Client: The target is tRNA (pseudouridine(54)-N(1))-methyltransferase from Thermofilum: MEKRGVAGSQAVTASREYLVFLGGQPLGDKPLLARIITSAFFLSHDIRRDVALRLIYPESRIRISLLGARLRHIHVDEQSLSGVLRRIERAALSPPQRVLSPHPGVLVEPINRLIVSDACLLVDTRAPWLSRSHVDCNYSCFVISAGSSPENASSMRRVRVTAFPKPVDTILIVLNIELDRICS

The starting minibinder is: MKKLSEKLLREAKKMLKQIIEDYEFDTGRKFKDLSEEYKDVYRFNFILRIAENEDDKEALKELYEMFKESL

This is the structural model for those sequences.
Amino acid sequence: MEKRGVAGSQAVTASREYLVFLGGQPLGDKPLLARIITSAFFLSHDIRRDVALRLIYPESRIRISLLGARLRHIHVDEQSLSGVLRRIERAALSPPQRVLSPHPGVLVEPINRLIVSDACLLVDTRAPWLSRSHVDCNYSCFVISAGSSPENASSMRRVRVTAFPKPVDTILIVLNIELDRICS
Amino acid sequence: MKKLSEKLLREAKKMLKQIIEDYEFDTGRKFKDLSEEYKDVYRFNFILRIAENEDDKEALKELYEMFKESL
């Protein structure tokens, strides 16, 4: 029978994982969420199927996952994105007791621990610039602190993506561009 | 051809200039050298920022096309 959480199957479906640690409530800044989703996933005529985006709200103890390999009915237009955000909003109105899937490729789930994998790099403008040596093109993970942080932030390896602190959506656009260049 | 308000056009041009300058400062690369795919990501994010304060869908579409043509 299916092995619960077979590590290989989840790692195989995404080569880039972006973990965004946010403050406040999941519904508090929908315009920012729209820009984060656009920055993580959108191409001219398609979406990035190899990206997994995690929006983590420690105060609410909620994680919202968008899995590029599984996303359907999301197009590069405002109406499609607006619909997905509305479904997420409804799913997050009460803290869920179990994993909910308000849209194909979207999960809303409770979280207990805020410790990220040693494989993940924390974006920090005081760190050395992102280079080829930091990147495994089969799987890379980046953490962006935007109002909150993982519990193990102090022990994480760090990389610089922009010259100065920037909003999450700007960091994600630059990350995708640089990773595409490195992994071409 | 639909008319953009003078106020909206002026604010859009200011925001576009800021987006380009931020990219070039942060990366050391020229915005005009980006592929159309990456420019489209910036175009769409630009429209989303303006849409926070503008409900006119025809104006937003026209701004997107203007941004696309000016690159």

Consultant: Every structure and every effect on binding discussed here is a computed prediction, not a measurement.

Client: Does binding survive D to Q at binder position 26 intact?

Consultant: No, it is predicted to weaken sharply. In the binder's first helix, D26 rests against target T162 and K166, forms a salt bridge with that lysine and hydrogen-bonds to the backbone of target A163. With glutamine, no reliable binding pose emerges, suggesting that this spot needs a short, negatively charged side chain. The starting sequence remains the working design.

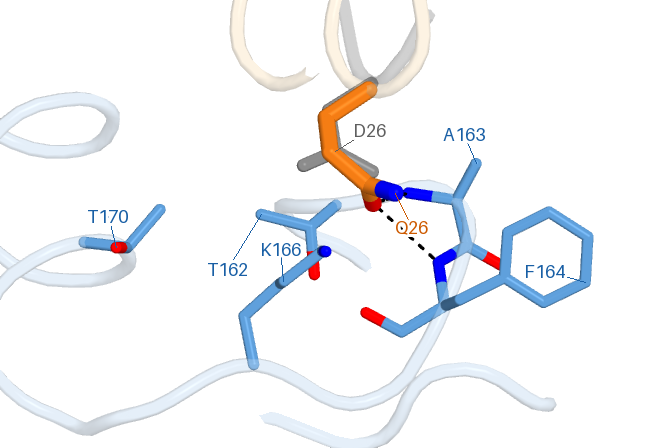
D to Q at position 26, with the old side chain gray, the new one orange and target residues, including A163 and K166, blue. Throughout, dashed lines are the polar contacts of just the one model drawn; the text goes by what most predictions agree on, which may be fewer bonds.

Client: Real talk, is F to Y at position 25, with R to S at position 49, bad news for binding?

Consultant: Yes, predicted binding suffers. Tyrosine keeps the contact with target F164 and adds A163. In the binder's second helix, serine gives up arginine's salt bridge to target D169 and hardly reaches target R35, while binder F44 loses target F42. The missing bridge is a plausible cause, but the two substitutions aren't separated.

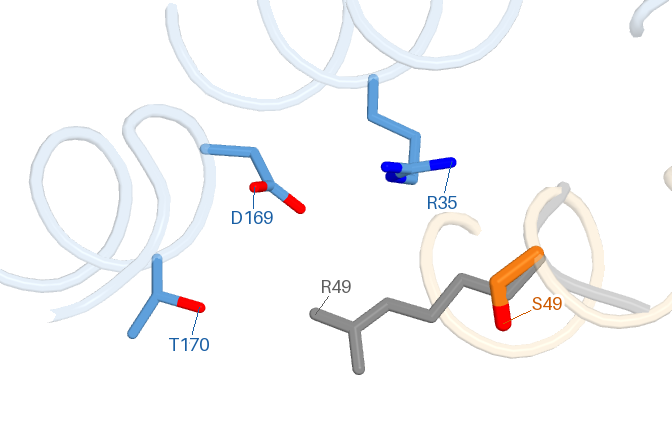
R to S at position 49, beside target R35, D169 and T170.

Client: What's the effect of D to L at position 40 on binding?

Consultant: Negative, and strongly so in the prediction. Binder D40 hydrogen-bonds to S44 in a target loop, whereas the leucine variant can't be placed with confidence. A purely hydrophobic side chain may suit this polar spot poorly.

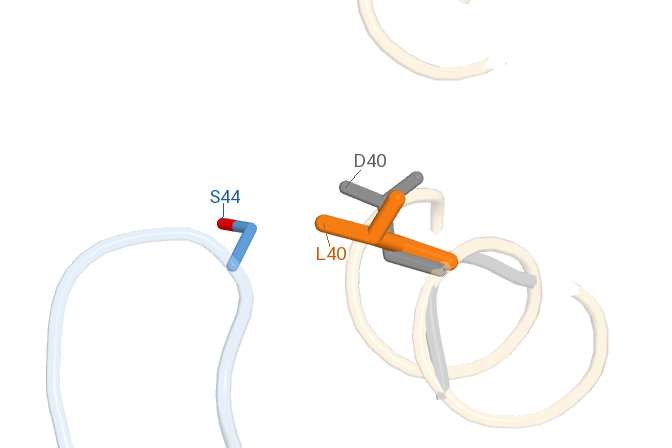
D to L at position 40, beside target S44.

Client: Does binding survive N to V at position 45 intact?

Consultant: Yes, and it is predicted to improve. Binder N45, in the second helix, touches target R35 and hydrogen-bonds to S39 and D169. Valine keeps R35 and trades those bonds for packing against target T38 and I173, while binder F44 loses target D77. Burying a small nonpolar group probably pays better here than making bonds that water could also supply. V45 joins the working design.

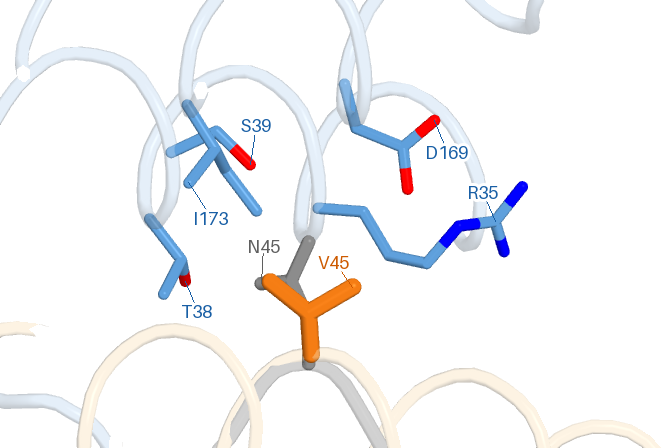
N to V at position 45, among target R35, T38, S39, D169 and I173.

Client: Real talk, is Y to E at position 42 bad news?

Consultant: Yes, modelled binding suffers badly. Binder Y42 lies against target I173 and I177, and glutamate leaves no dependable pose. The likely problem is putting a charge where an aromatic ring covers hydrophobic surface.

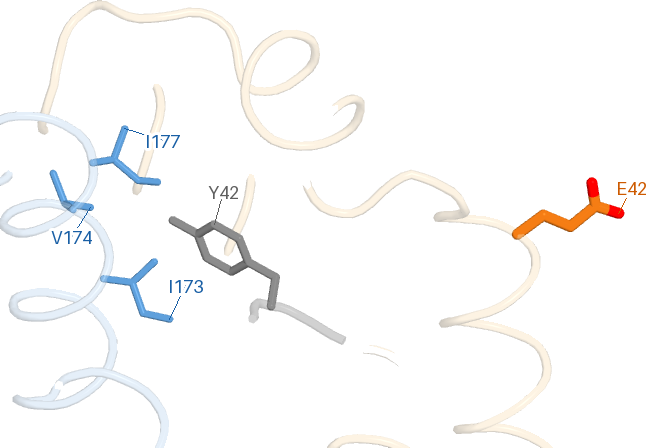
Y to E at position 42, with the variant overlaid on the earlier pose near target I173, V174 and I177.

Client: What's the effect of Y to L at position 38 plus R to Q at position 49?

Consultant: Negative, with a large predicted loss. Binder Y38 contacts target L43, I177 and D180, hydrogen-bonding to the last, while leucine retains only I177. Glutamine still touches target R35 but lacks arginine's salt bridge to D169 and hydrogen bond to T170. Binder D22 swaps packing for a salt bridge with target K166, evidently too little compensation. Either substitution could be responsible.

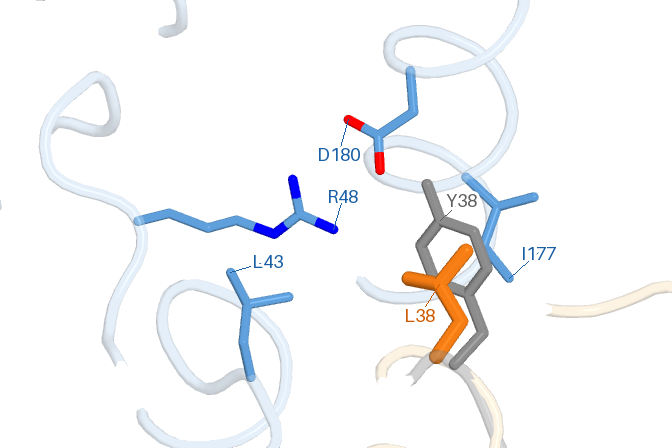
Y to L at position 38, near target L43, R48, I177 and D180.

Client: Does binding survive F to E at position 25 intact?

Consultant: Yes, and the prediction improves. Glutamate preserves the ring's contacts with target A163 and F164 and adds a salt bridge to K166. That lysine also gains a bridge from binder D22 and packing from D26, although binder L34 and V45 lose target I177 and T38, respectively. An acidic cluster seems to suit this target loop. E25 is carried forward.

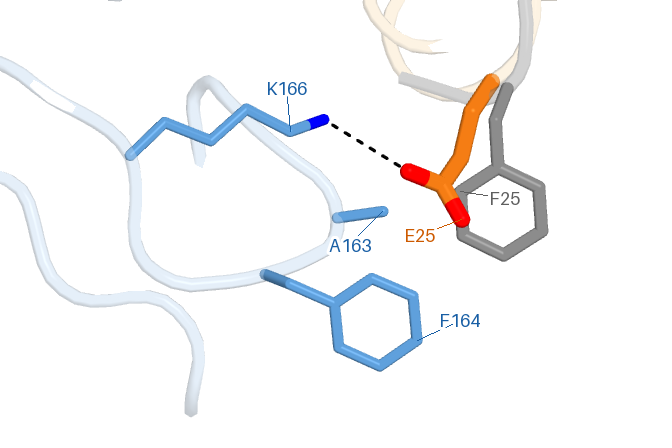
F to E at position 25, beside target A163, F164 and K166.

Client: Real talk, is Y to D at position 23 bad news for binding?

Consultant: Yes, predicted binding falls steeply. Binder Y23 only grazes target I177, yet the aspartate variant has no trustworthy pose. So light a contact doesn't explain the loss; perhaps the ring supports the binder's own fold.

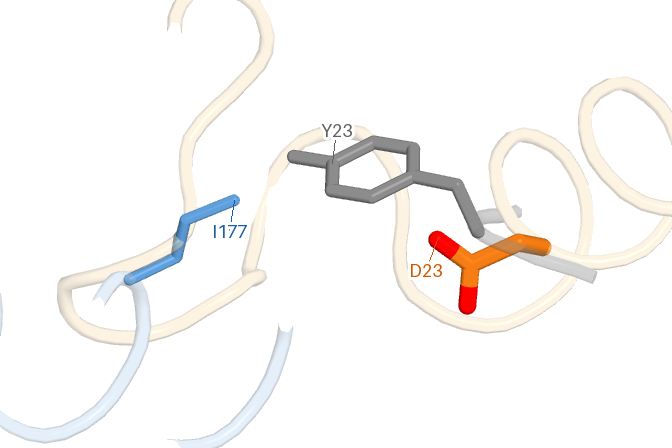
Y to D at position 23, with the variant overlaid on the earlier pose near target I177.

Client: What's the effect of Y to Q at position 38?

Consultant: Neutral, as computed. Like tyrosine, glutamine leans on target I177 and hydrogen-bonds to D180, so the ring appears dispensable. Other contacts shift both ways: binder L34 regains target I177, for example, while binder E25 loses its bridge to target K166. The working design keeps Y38.

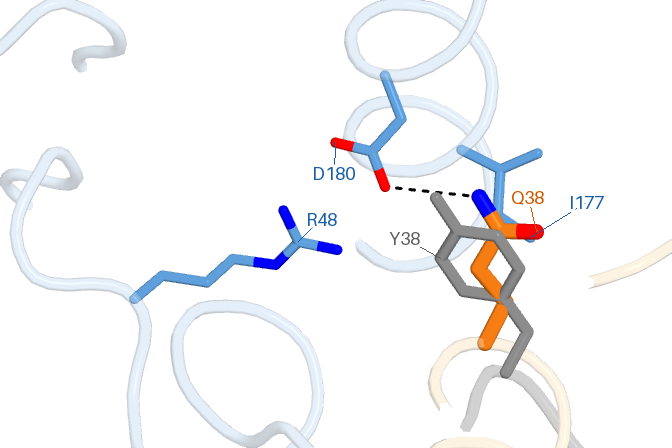
Y to Q at position 38, near target R48, I177 and D180.

Client: Does binding survive D to N at position 26 intact?

Consultant: No, it is expected to weaken greatly. Asparagine is nearly aspartate's size and could still hydrogen-bond to a backbone, but it can't form the salt bridge to target K166, and the pose becomes uncertain. Together with the glutamine step, this points to the charge as what matters.

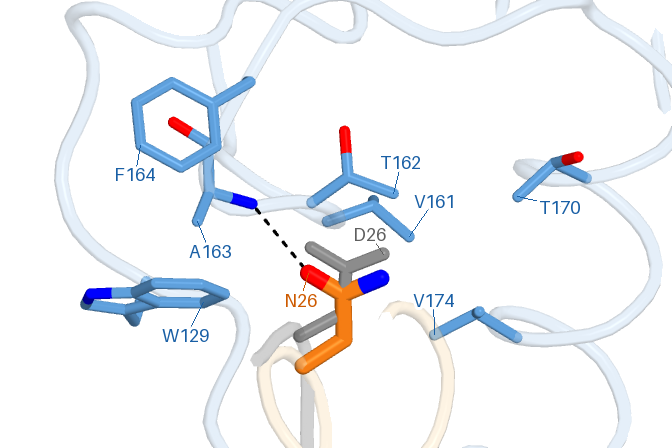
D to N at position 26, with target residues including T162, A163, F164 and T170.

Client: Real talk, is D to L at position 22 bad news?

Consultant: Yes, predicted binding suffers heavily. Binder D22 sits against target K166 and pairs with its charge, while leucine yields no convincing complex. This part of the acidic cluster apparently matters even with binder E25 and D26 present.

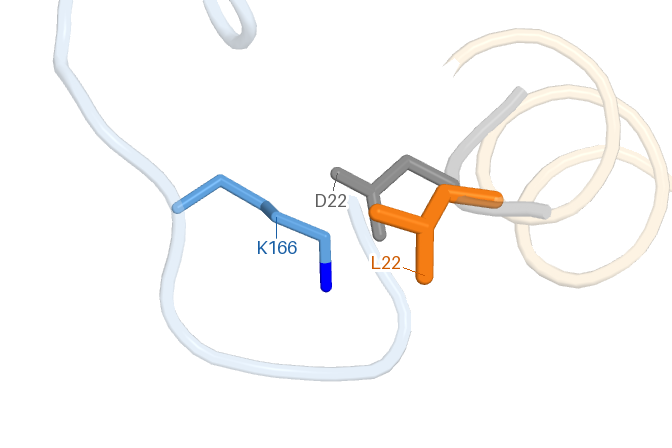
D to L at position 22, beside target K166.

Client: How does V to F at position 41 affect binding?

Consultant: Negatively, by a wide predicted margin. Binder V41 nestles against target I173, and with phenylalanine the binder has no settled placement. The ring is probably too bulky for the space.

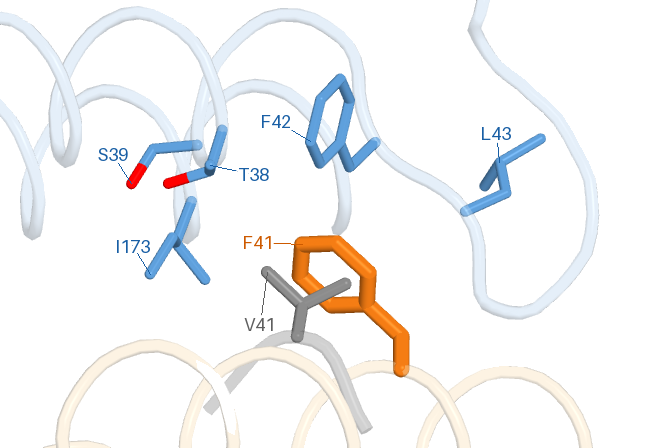
V to F at position 41, among target T38, S39, F42, L43 and I173.

Client: Does binding survive D to H at position 40 together with F to M at position 44?

Consultant: Yes, and modelled binding improves. Histidine rests against target S44 in place of aspartate's hydrogen bond, so that bond isn't indispensable. Methionine keeps the contacts with target T38 and V76 and adds F42, perhaps because a flexible chain fits this patch better than a ring. Binder Y23 also settles onto target I177. Neither substitution can be credited alone, and both enter the working design.

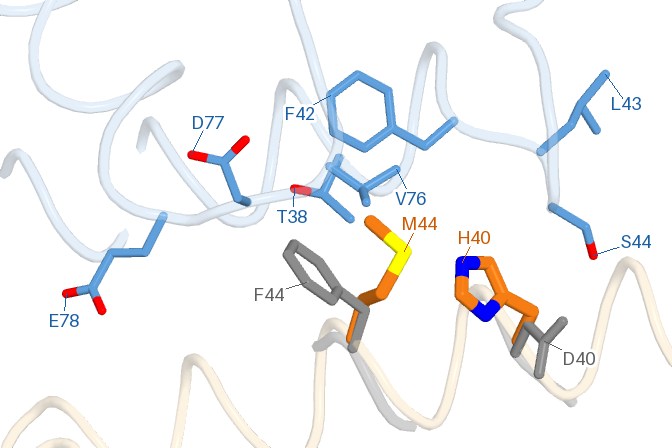
F to M at position 44 and D to H at position 40, with target residues including T38, F42, S44 and V76.

Client: Real talk, is F to M at position 46 bad news for binding?

Consultant: Yes, the predicted loss is large. Neither side chain touches the target consistently. Elsewhere, binder D22, Y23 and E25 lose packing contacts while D26 and T27 gain interactions. These shifts don't clearly explain the result, though binder F46 may help hold the helices in position.

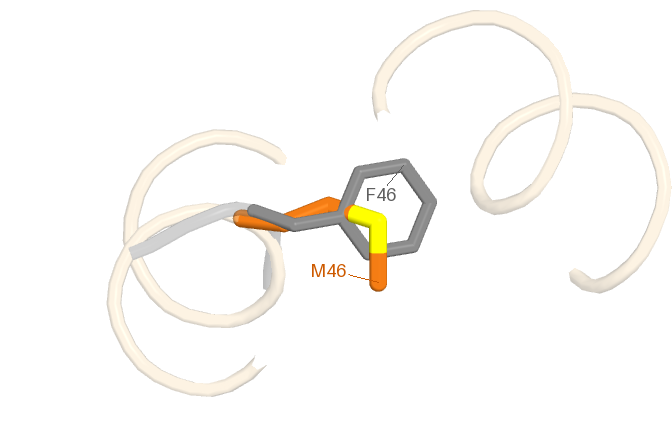
F to M at position 46, with no target residue near enough to draw.

Client: What's the effect of M to K at position 44 plus E to Y at position 54?

Consultant: Neutral, by prediction. Lysine loses target T38 and F42 but stays against V76 and hydrogen-bonds to its backbone, which may be an even trade. Position 54, in a binder loop, makes no lasting target contact either way. Neither substitution is kept.

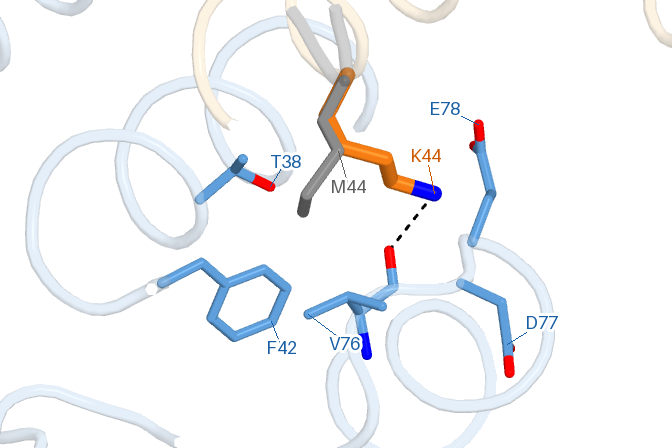
M to K at position 44, with target residues including T38, F42 and V76.

Client: Does binding survive Y to Q at position 38 with L to V at position 71?

Consultant: Yes, it is predicted to stay about intact. Glutamine holds on to target I177, this time without bonding to D180, so that bond looks optional. Position 71, at the binder's end, has no stable target contact before or after. The first helix's contacts shift as in the position 46 step, suggesting that those shifts alone aren't harmful. The working design is unchanged.

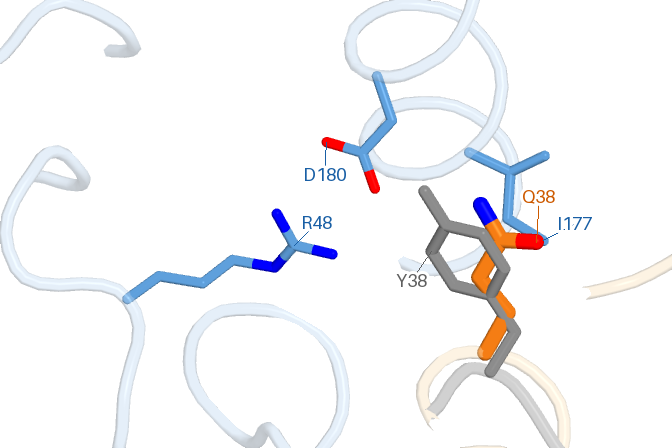
Y to Q at position 38, shown with target R48, I177 and D180.

Client: Real talk, is A to I at position 51 bad news?

Consultant: Yes, computed binding drops sharply. Binder A51 has no regular target partner, isoleucine merely brushes target E78, and binder Y23 loses target I177. That hardly accounts for such a drop, though the larger side chain might crowd the binder's own structure.

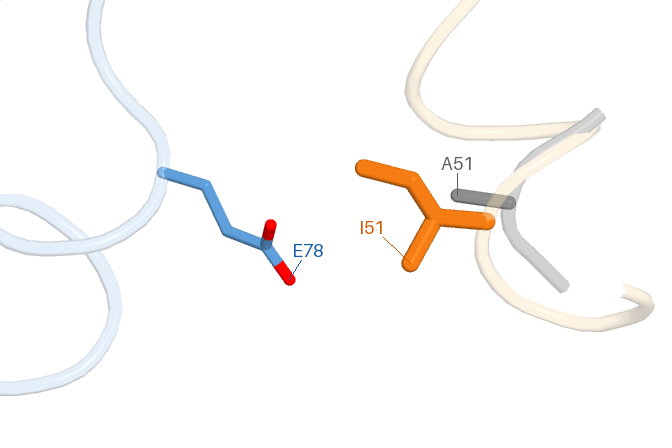
A to I at position 51, near target E78.

Client: What's the effect of E to M at position 52?

Consultant: Negative, and the predicted loss is severe. Both side chains touch target P31, but only glutamate forms a salt bridge with target R35. That charge pair probably anchors this end of the binder's second helix.

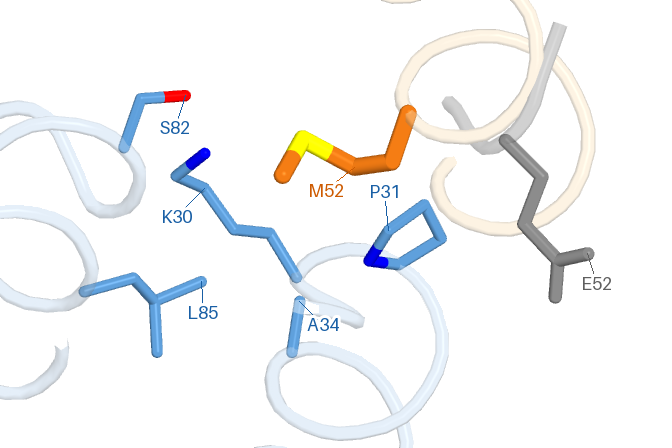
E to M at position 52, with the old binder overlaid on the new pose near target K30, P31 and A34.

Client: Which design comes out best overall?

Consultant: The one with F to E at position 25, D to H at position 40, F to M at position 44 and N to V at position 45. It is predicted to bind far better than the start, with a confidently modelled interface: MKKLSEKLLREAKKMLKQIIEDYEEDTGRKFKDLSEEYKHVYRMVFILRIAENEDDKEALKELYEMFKESL

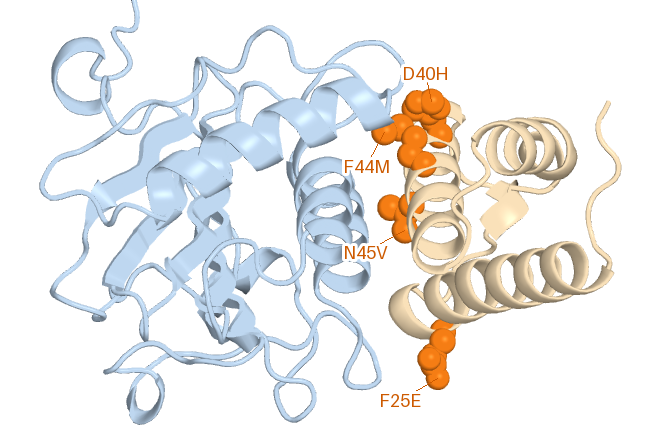
The whole final complex, with the target pale blue, the binder pale orange and side chains that differ from the start as orange spheres.

Client: So what does this target want from a binder?

Consultant: The predictions favor a snug hydrophobic center flanked by charge pairs. On the binder's first helix, they favor acids at 22, 25 and 26 around target K166. On the second, they favor small nonpolar V41 and V45 and aromatic Y42 over target I173, then R49 and E52 paired with target D169 and R35. The case for R49 is less direct, since it only changes alongside other substitutions.

Binder H40 and M44 are favored as a pair, facing target S44 and the patch of T38, F42 and V76. There appears to be room for lysine at binder position 44, and for glutamine at 38, against target I177.

Avoid removing the charge at binder positions 22, 26 or 52, putting leucine at 40, adding bulk at 41 or 51, or replacing Y23 or Y42 with an acid. Keep binder F46 too, since a residue can matter to predicted binding without steadily touching the target.